A site made of strands, loops and helices asks a binder to satisfy backbone hydrogen-bonding groups, cover nonpolar side chains and accommodate charged ones, all within a small area. Here that surface belongs to a BPL/LPL catalytic domain-containing protein from Gammaproteobacteria, and the binder is a nanobody. All structures and effects on binding described below are computational predictions, not laboratory measurements.

Target sequence: MSALRGDSHAETGLFVAQLQCAHAEQAWIKEQLAAGIEVPQLALVEYLRPALIYGRRGGDEEAARRRAGELGYGLSRRSSGGGAVLTGSWLLGVELLLPHTHALAQLSPVESFRWFGRCWQHVLREQGYASRLADAASIATHNAAAQAAALDWICFAGLGHGELLDTEGRKLLGLAQYRGRAGVLLSAGLLLAATPWEDLEWIHLGQRTLCSTMQQQASAGLAGLQRDLLCQHLVQTLQTDLASAS

Starting nanobody: EVQLVESGGGVVQPGRSLRLSCAASGFTISDYYMHWVRQAPGKGLEWIGNIDSSGRIYYNPSLKSLVTISRDDSTNTLYLQMNSLRAEDTAIYYCARSDGFYVFFMFGPHGFDYWGKGTLVTVSS

Residues are numbered sequentially along each chain, without an antibody numbering scheme. Each mutant carries one swap in the nanobody and is compared with the template, the best design up to that point.

The first mutant, Y33N, replaces a CDR1 tyrosine that only grazes target H100, R179 and G180. The swap is computed to be unfavorable. The mutant cannot be placed reliably on the target, so its contacts are unknown, but asparagine may be too small and polar here.

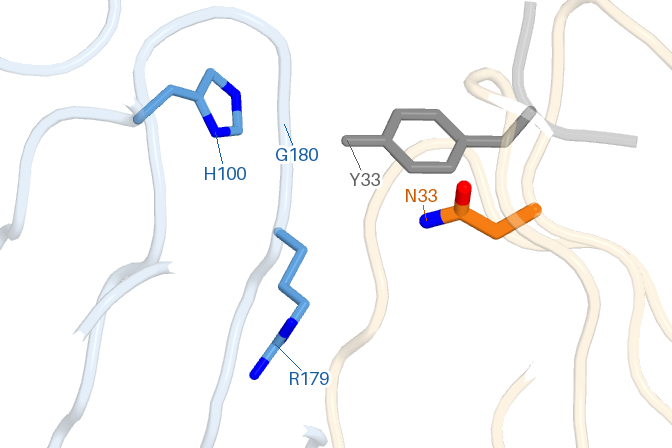
Y33N beside target H100, R179 and G180, with the old side chain gray, the new one orange and target residues blue. Only one of the repeated predictions is pictured each time, with dashes for its possible hydrogen bonds; the text counts only contacts that most of the models share.

In CDR3, F101 lies against target R179 and shares a backbone hydrogen bond with it. F101Q is predicted to be harmful and yields no dependable binding geometry. Glutamine is plausibly a poor substitute for a flat ring resting on an arginine.

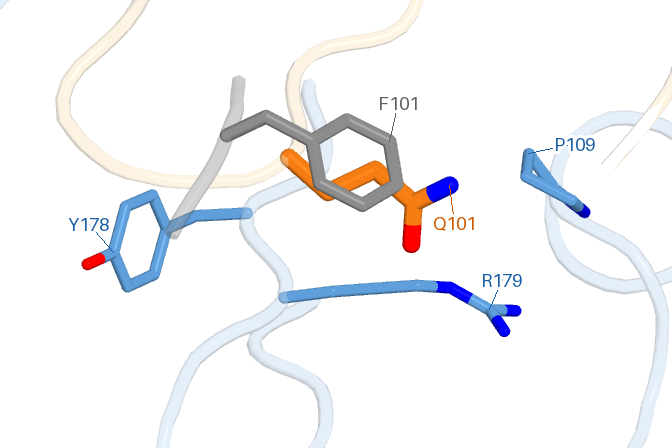
F101Q with target P109, Y178 and R179.

F105P alters a CDR3 residue that contacts target V110, F113 and H161. The swap is computed to be strongly favorable, and this mutant becomes the template. Proline keeps target F113 and now meets G160, E163 and L175. Elsewhere, binder M106 reaches target N143, and binder F104 takes the place of binder H110 against target G81. Proline's restricted backbone may hold the loop in a shape that fits the site.

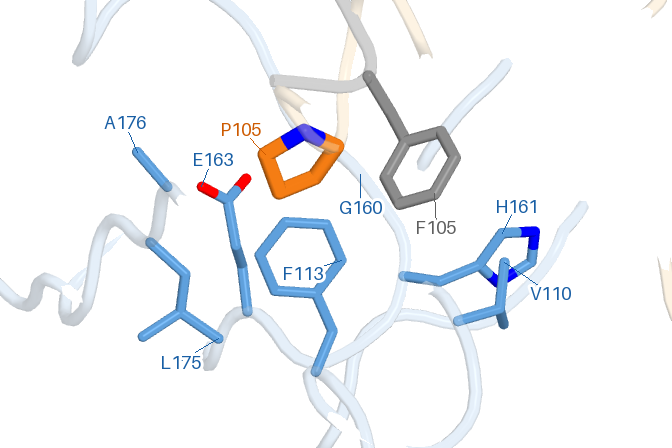
F105P among target V110, F113, G160, H161, E163 and L175.

V103D changes a CDR3 valine that nestles against target P109, F113 and Q177, pairing its backbone with that of Q177. The change is predicted to be very harmful, and the nanobody's position becomes uncertain. A likely cause is the cost of stripping water from a carboxylate beside proline and phenylalanine rings.

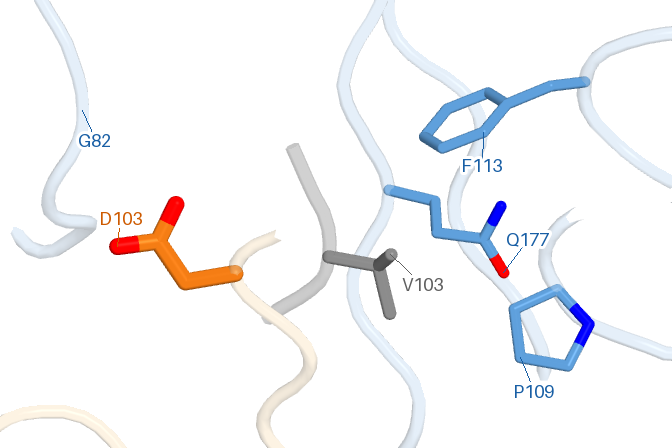
V103D laid onto the earlier design's pose, with target G82, P109, F113 and Q177.

Y58F removes the hydroxyl from a CDR2 tyrosine that rests on target Q106 and S108 in the current template. Predicted to be helpful, the swap is carried forward. Phenylalanine retains both contacts and adds target L107 and P109, which suggests that a side chain without a polar tip settles more easily along this stretch.

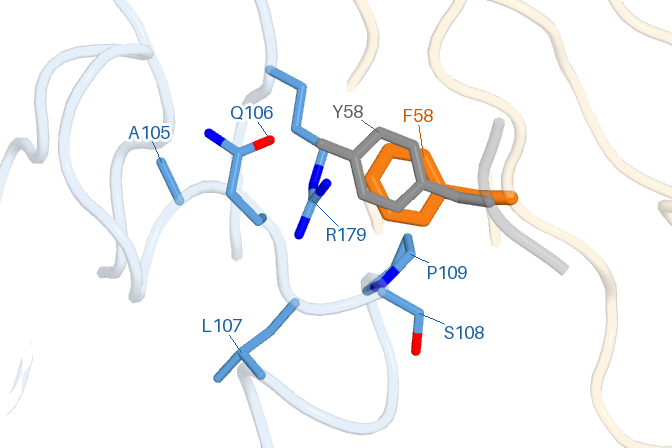
Y58F beside target Q106, L107, S108 and P109.

Binder Y102, in CDR3, hydrogen-bonds to target S79 and leans on S80 and Y178. Y102L is computed to be unfavorable. Leucine still touches S80 and Y178 and lacks the hydrogen bond, although these contacts alone do not establish the cause of the penalty.

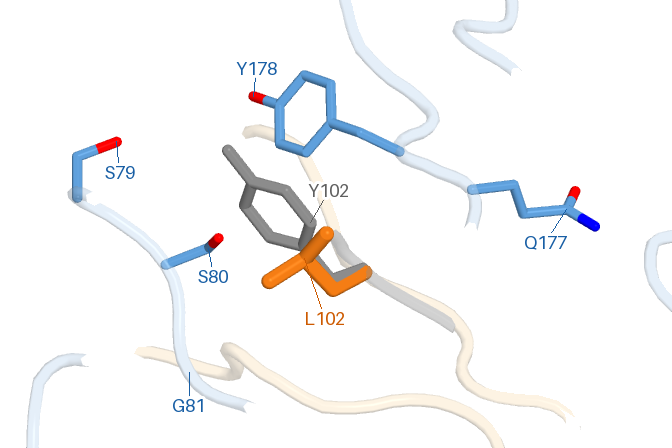
Y102L with target S79, S80 and Y178.

S53F puts a large ring in place of a CDR2 serine that has no consistent contact with the target. The swap is computed to be favorable and joins the template. The ring lies against target R181, and binder D31 gains a backbone hydrogen bond to the same arginine. Phenylalanine probably spans a gap that serine cannot, offering an aromatic face to the long, positively charged side chain.

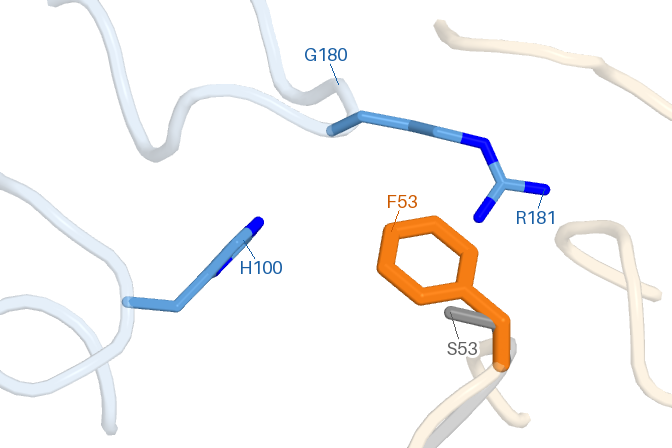
S53F near target H100, G180 and R181.

V103L adds one carbon to the valine that contacts target P109, F113 and Q177. This is predicted to be harmful. Leucine preserves those contacts and the backbone hydrogen bond to Q177, and binder F107 even gains target G83 and D152, so the contacts do not explain the result. Valine's compact, beta-branched shape may better support the extended backbone needed to pair with a strand.

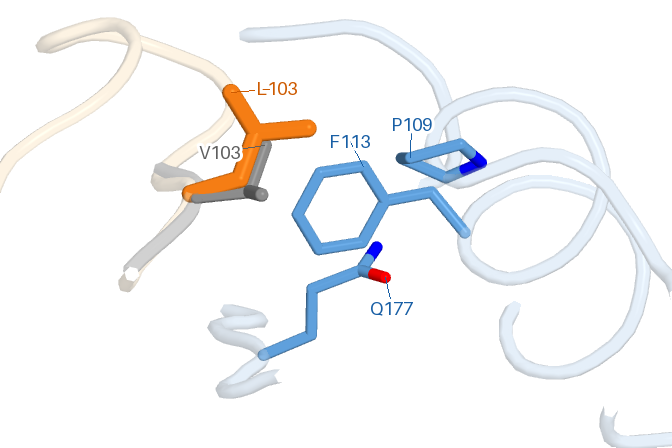
V103L against target P109, F113 and Q177.

With Y102T, a small polar residue replaces the tyrosine that bonds to target S79 and touches S80 and Y178. The swap is predicted to be harmless but offers no advantage, so the template keeps tyrosine. Threonine retains only the S80 contact, implying that neither the ring nor its hydrogen bond is essential.

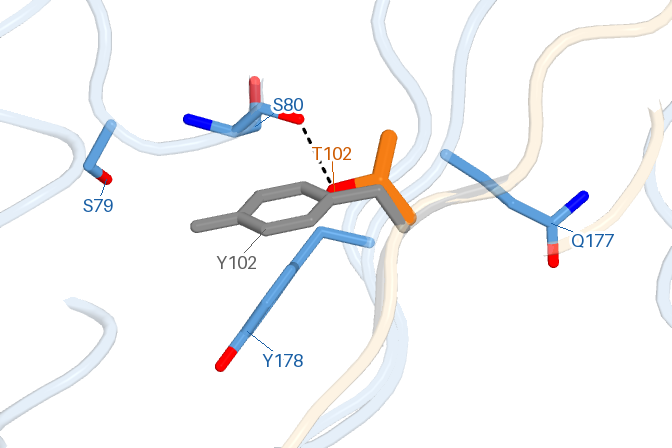
Y102T beside target S79, S80, Q177 and Y178.

F101R exchanges the ring lying on target R179 for an arginine. It is computed to be strongly unfavorable, and no trustworthy arrangement of the complex emerges. Repulsion between neighboring positive charges may compound the loss of the aromatic surface.

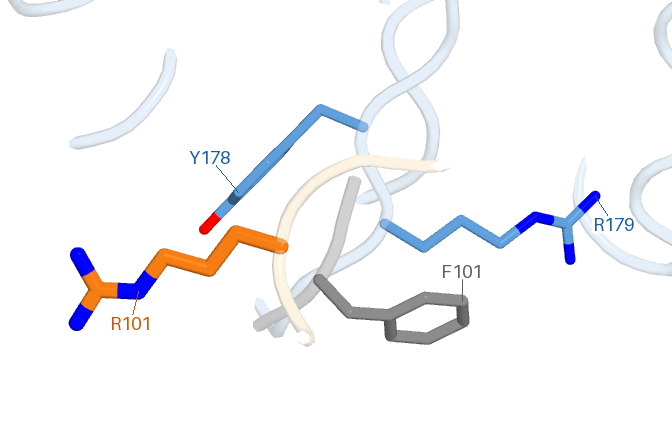
F101R with target Y178 and R179.

Y102F deletes the hydroxyl of the tyrosine that engages target S79, S80 and Y178. The effect is computed to be neutral, leaving the template unchanged. Phenylalanine stays against S80 and Y178 without bonding to S79. Since threonine also does without that bond, the penalty for leucine more plausibly reflects its particular shape or backbone preference.

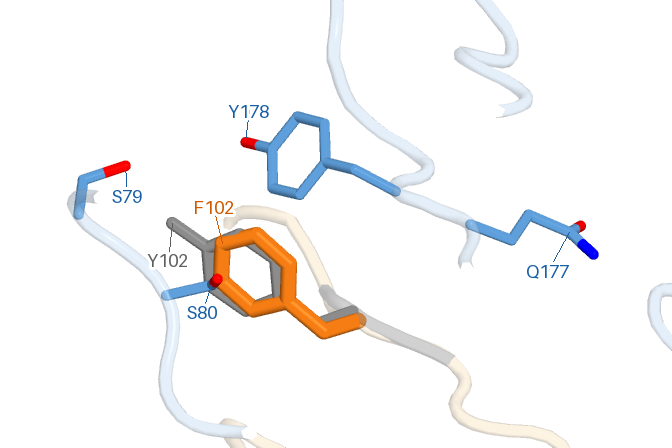
Y102F near target S79, S80 and Y178.

Binder F58, which in this template contacts target Q106, L107 and S108, becomes aliphatic in F58L. The swap is predicted to be harmless, and the template retains phenylalanine. Leucine only brushes those residues and target R179, while binder P61, in the framework, picks up target S108. Nonpolar character may matter more here than the ring itself.

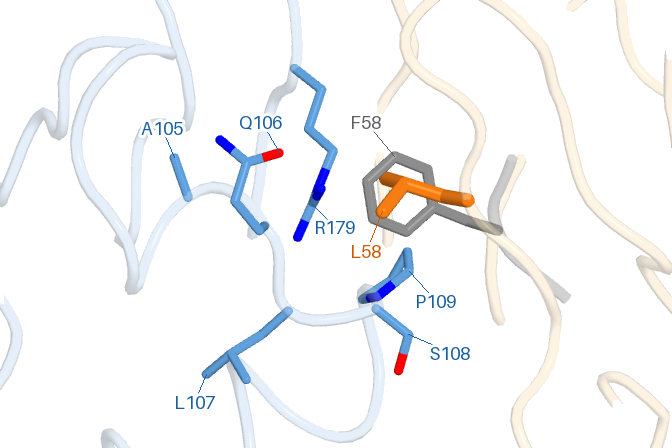
F58L with target Q106, L107, S108 and R179.

F101I substitutes a branched hydrocarbon for the phenylalanine on target R179. It is predicted to be very harmful. Isoleucine maintains both the contact and the backbone hydrogen bond, so no missing partner accounts for the loss. Taken with the glutamine and arginine mutants, this suggests that the position needs an aromatic face, perhaps for a cation–π interaction, and that hydrophobicity alone is insufficient.

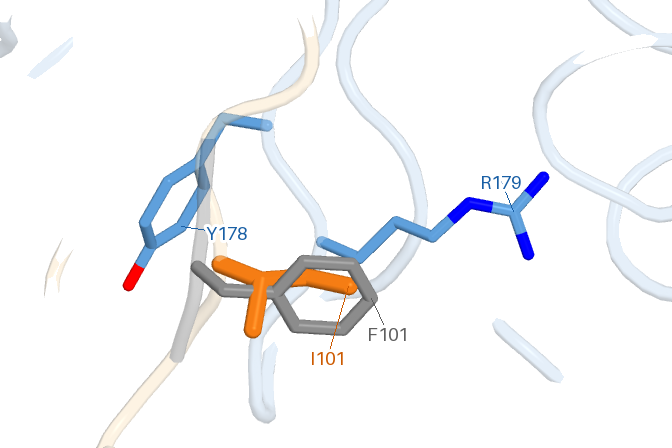
F101I against target Y178 and R179.

Y33I replaces the CDR1 tyrosine, which by now rests on target R179 and G180 and hydrogen-bonds to the G180 backbone. The swap is computed to be neutral and is not carried forward. Isoleucine makes only glancing contact with both residues, so the hydrogen bond appears dispensable. Nonpolar bulk may distinguish it from asparagine, although the two swaps are made on different templates.

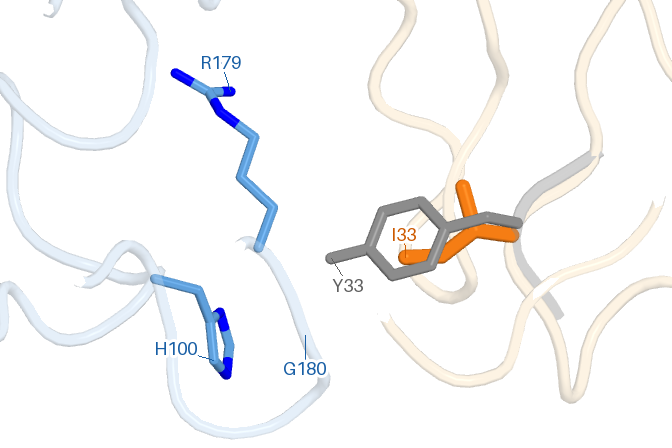
Y33I beside target H100, R179 and G180.

F104S shrinks a CDR3 side chain that sits against target G81, G82 and A176. The swap is predicted to be helpful and is retained. Serine itself merely skims target F113, but binder P105 gains a backbone-to-backbone hydrogen bond with target H161, and binder P61 gains contact with target S108 and E111. The benefit is probably indirect, with the smaller residue letting the loop and framework seat more closely.

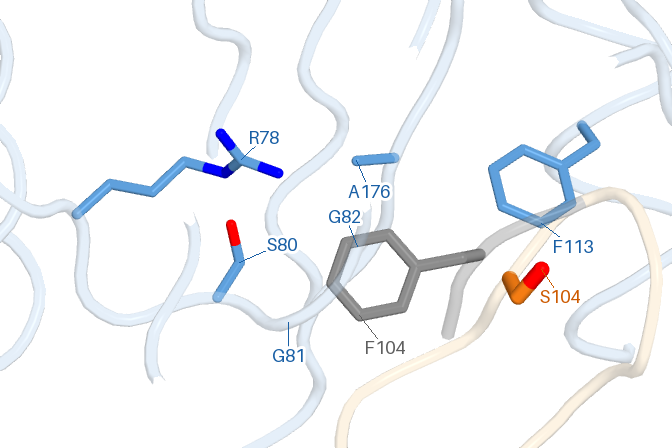
F104S among target G81, G82, F113 and A176.

The best design overall combines S53F, Y58F, F104S and P105 from the F105P swap. It has a confidently predicted interface and is computed to be far more favorable than the starting nanobody.

Final nanobody: EVQLVESGGGVVQPGRSLRLSCAASGFTISDYYMHWVRQAPGKGLEWIGNIDFSGRIFYNPSLKSLVTISRDDSTNTLYLQMNSLRAEDTAIYYCARSDGFYVSPMFGPHGFDYWGKGTLVTVSS

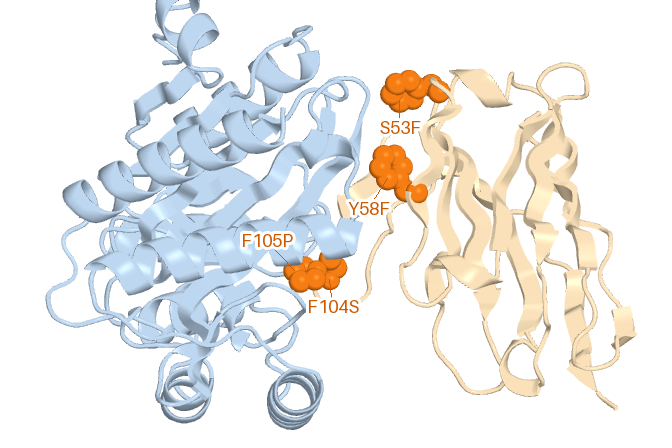
The whole final complex, with the target pale blue, the binder pale orange and side chains that differ from the start as orange spheres.

The predictions favor a binder whose CDR3 backbone pairs with the target at R179, Q177 and H161, through binder positions 101, 103 and 105 respectively. Among the residues compared, the preferred side chains are an aromatic ring at 101 against target R179, a compact valine at 103 against target P109 and F113, and proline at 105 beside target F113 and L175. A small serine at binder position 104 does better than phenylalanine. CDR2 extends the interface with a ring at 53 on target R181 and a nonpolar side chain at 58 along target Q106 and L107.

Binder positions 33 and 102 are more forgiving: the former accepts tyrosine or isoleucine, and the latter tyrosine, phenylalanine or threonine. The predictions argue most strongly against arginine or isoleucine at 101 and aspartate at 103, and also disfavor glutamine at 101, leucine at 102 or 103, and asparagine at 33. At the center of this interface, side-chain shape appears to matter for predicted binding even when the same target residues remain in contact.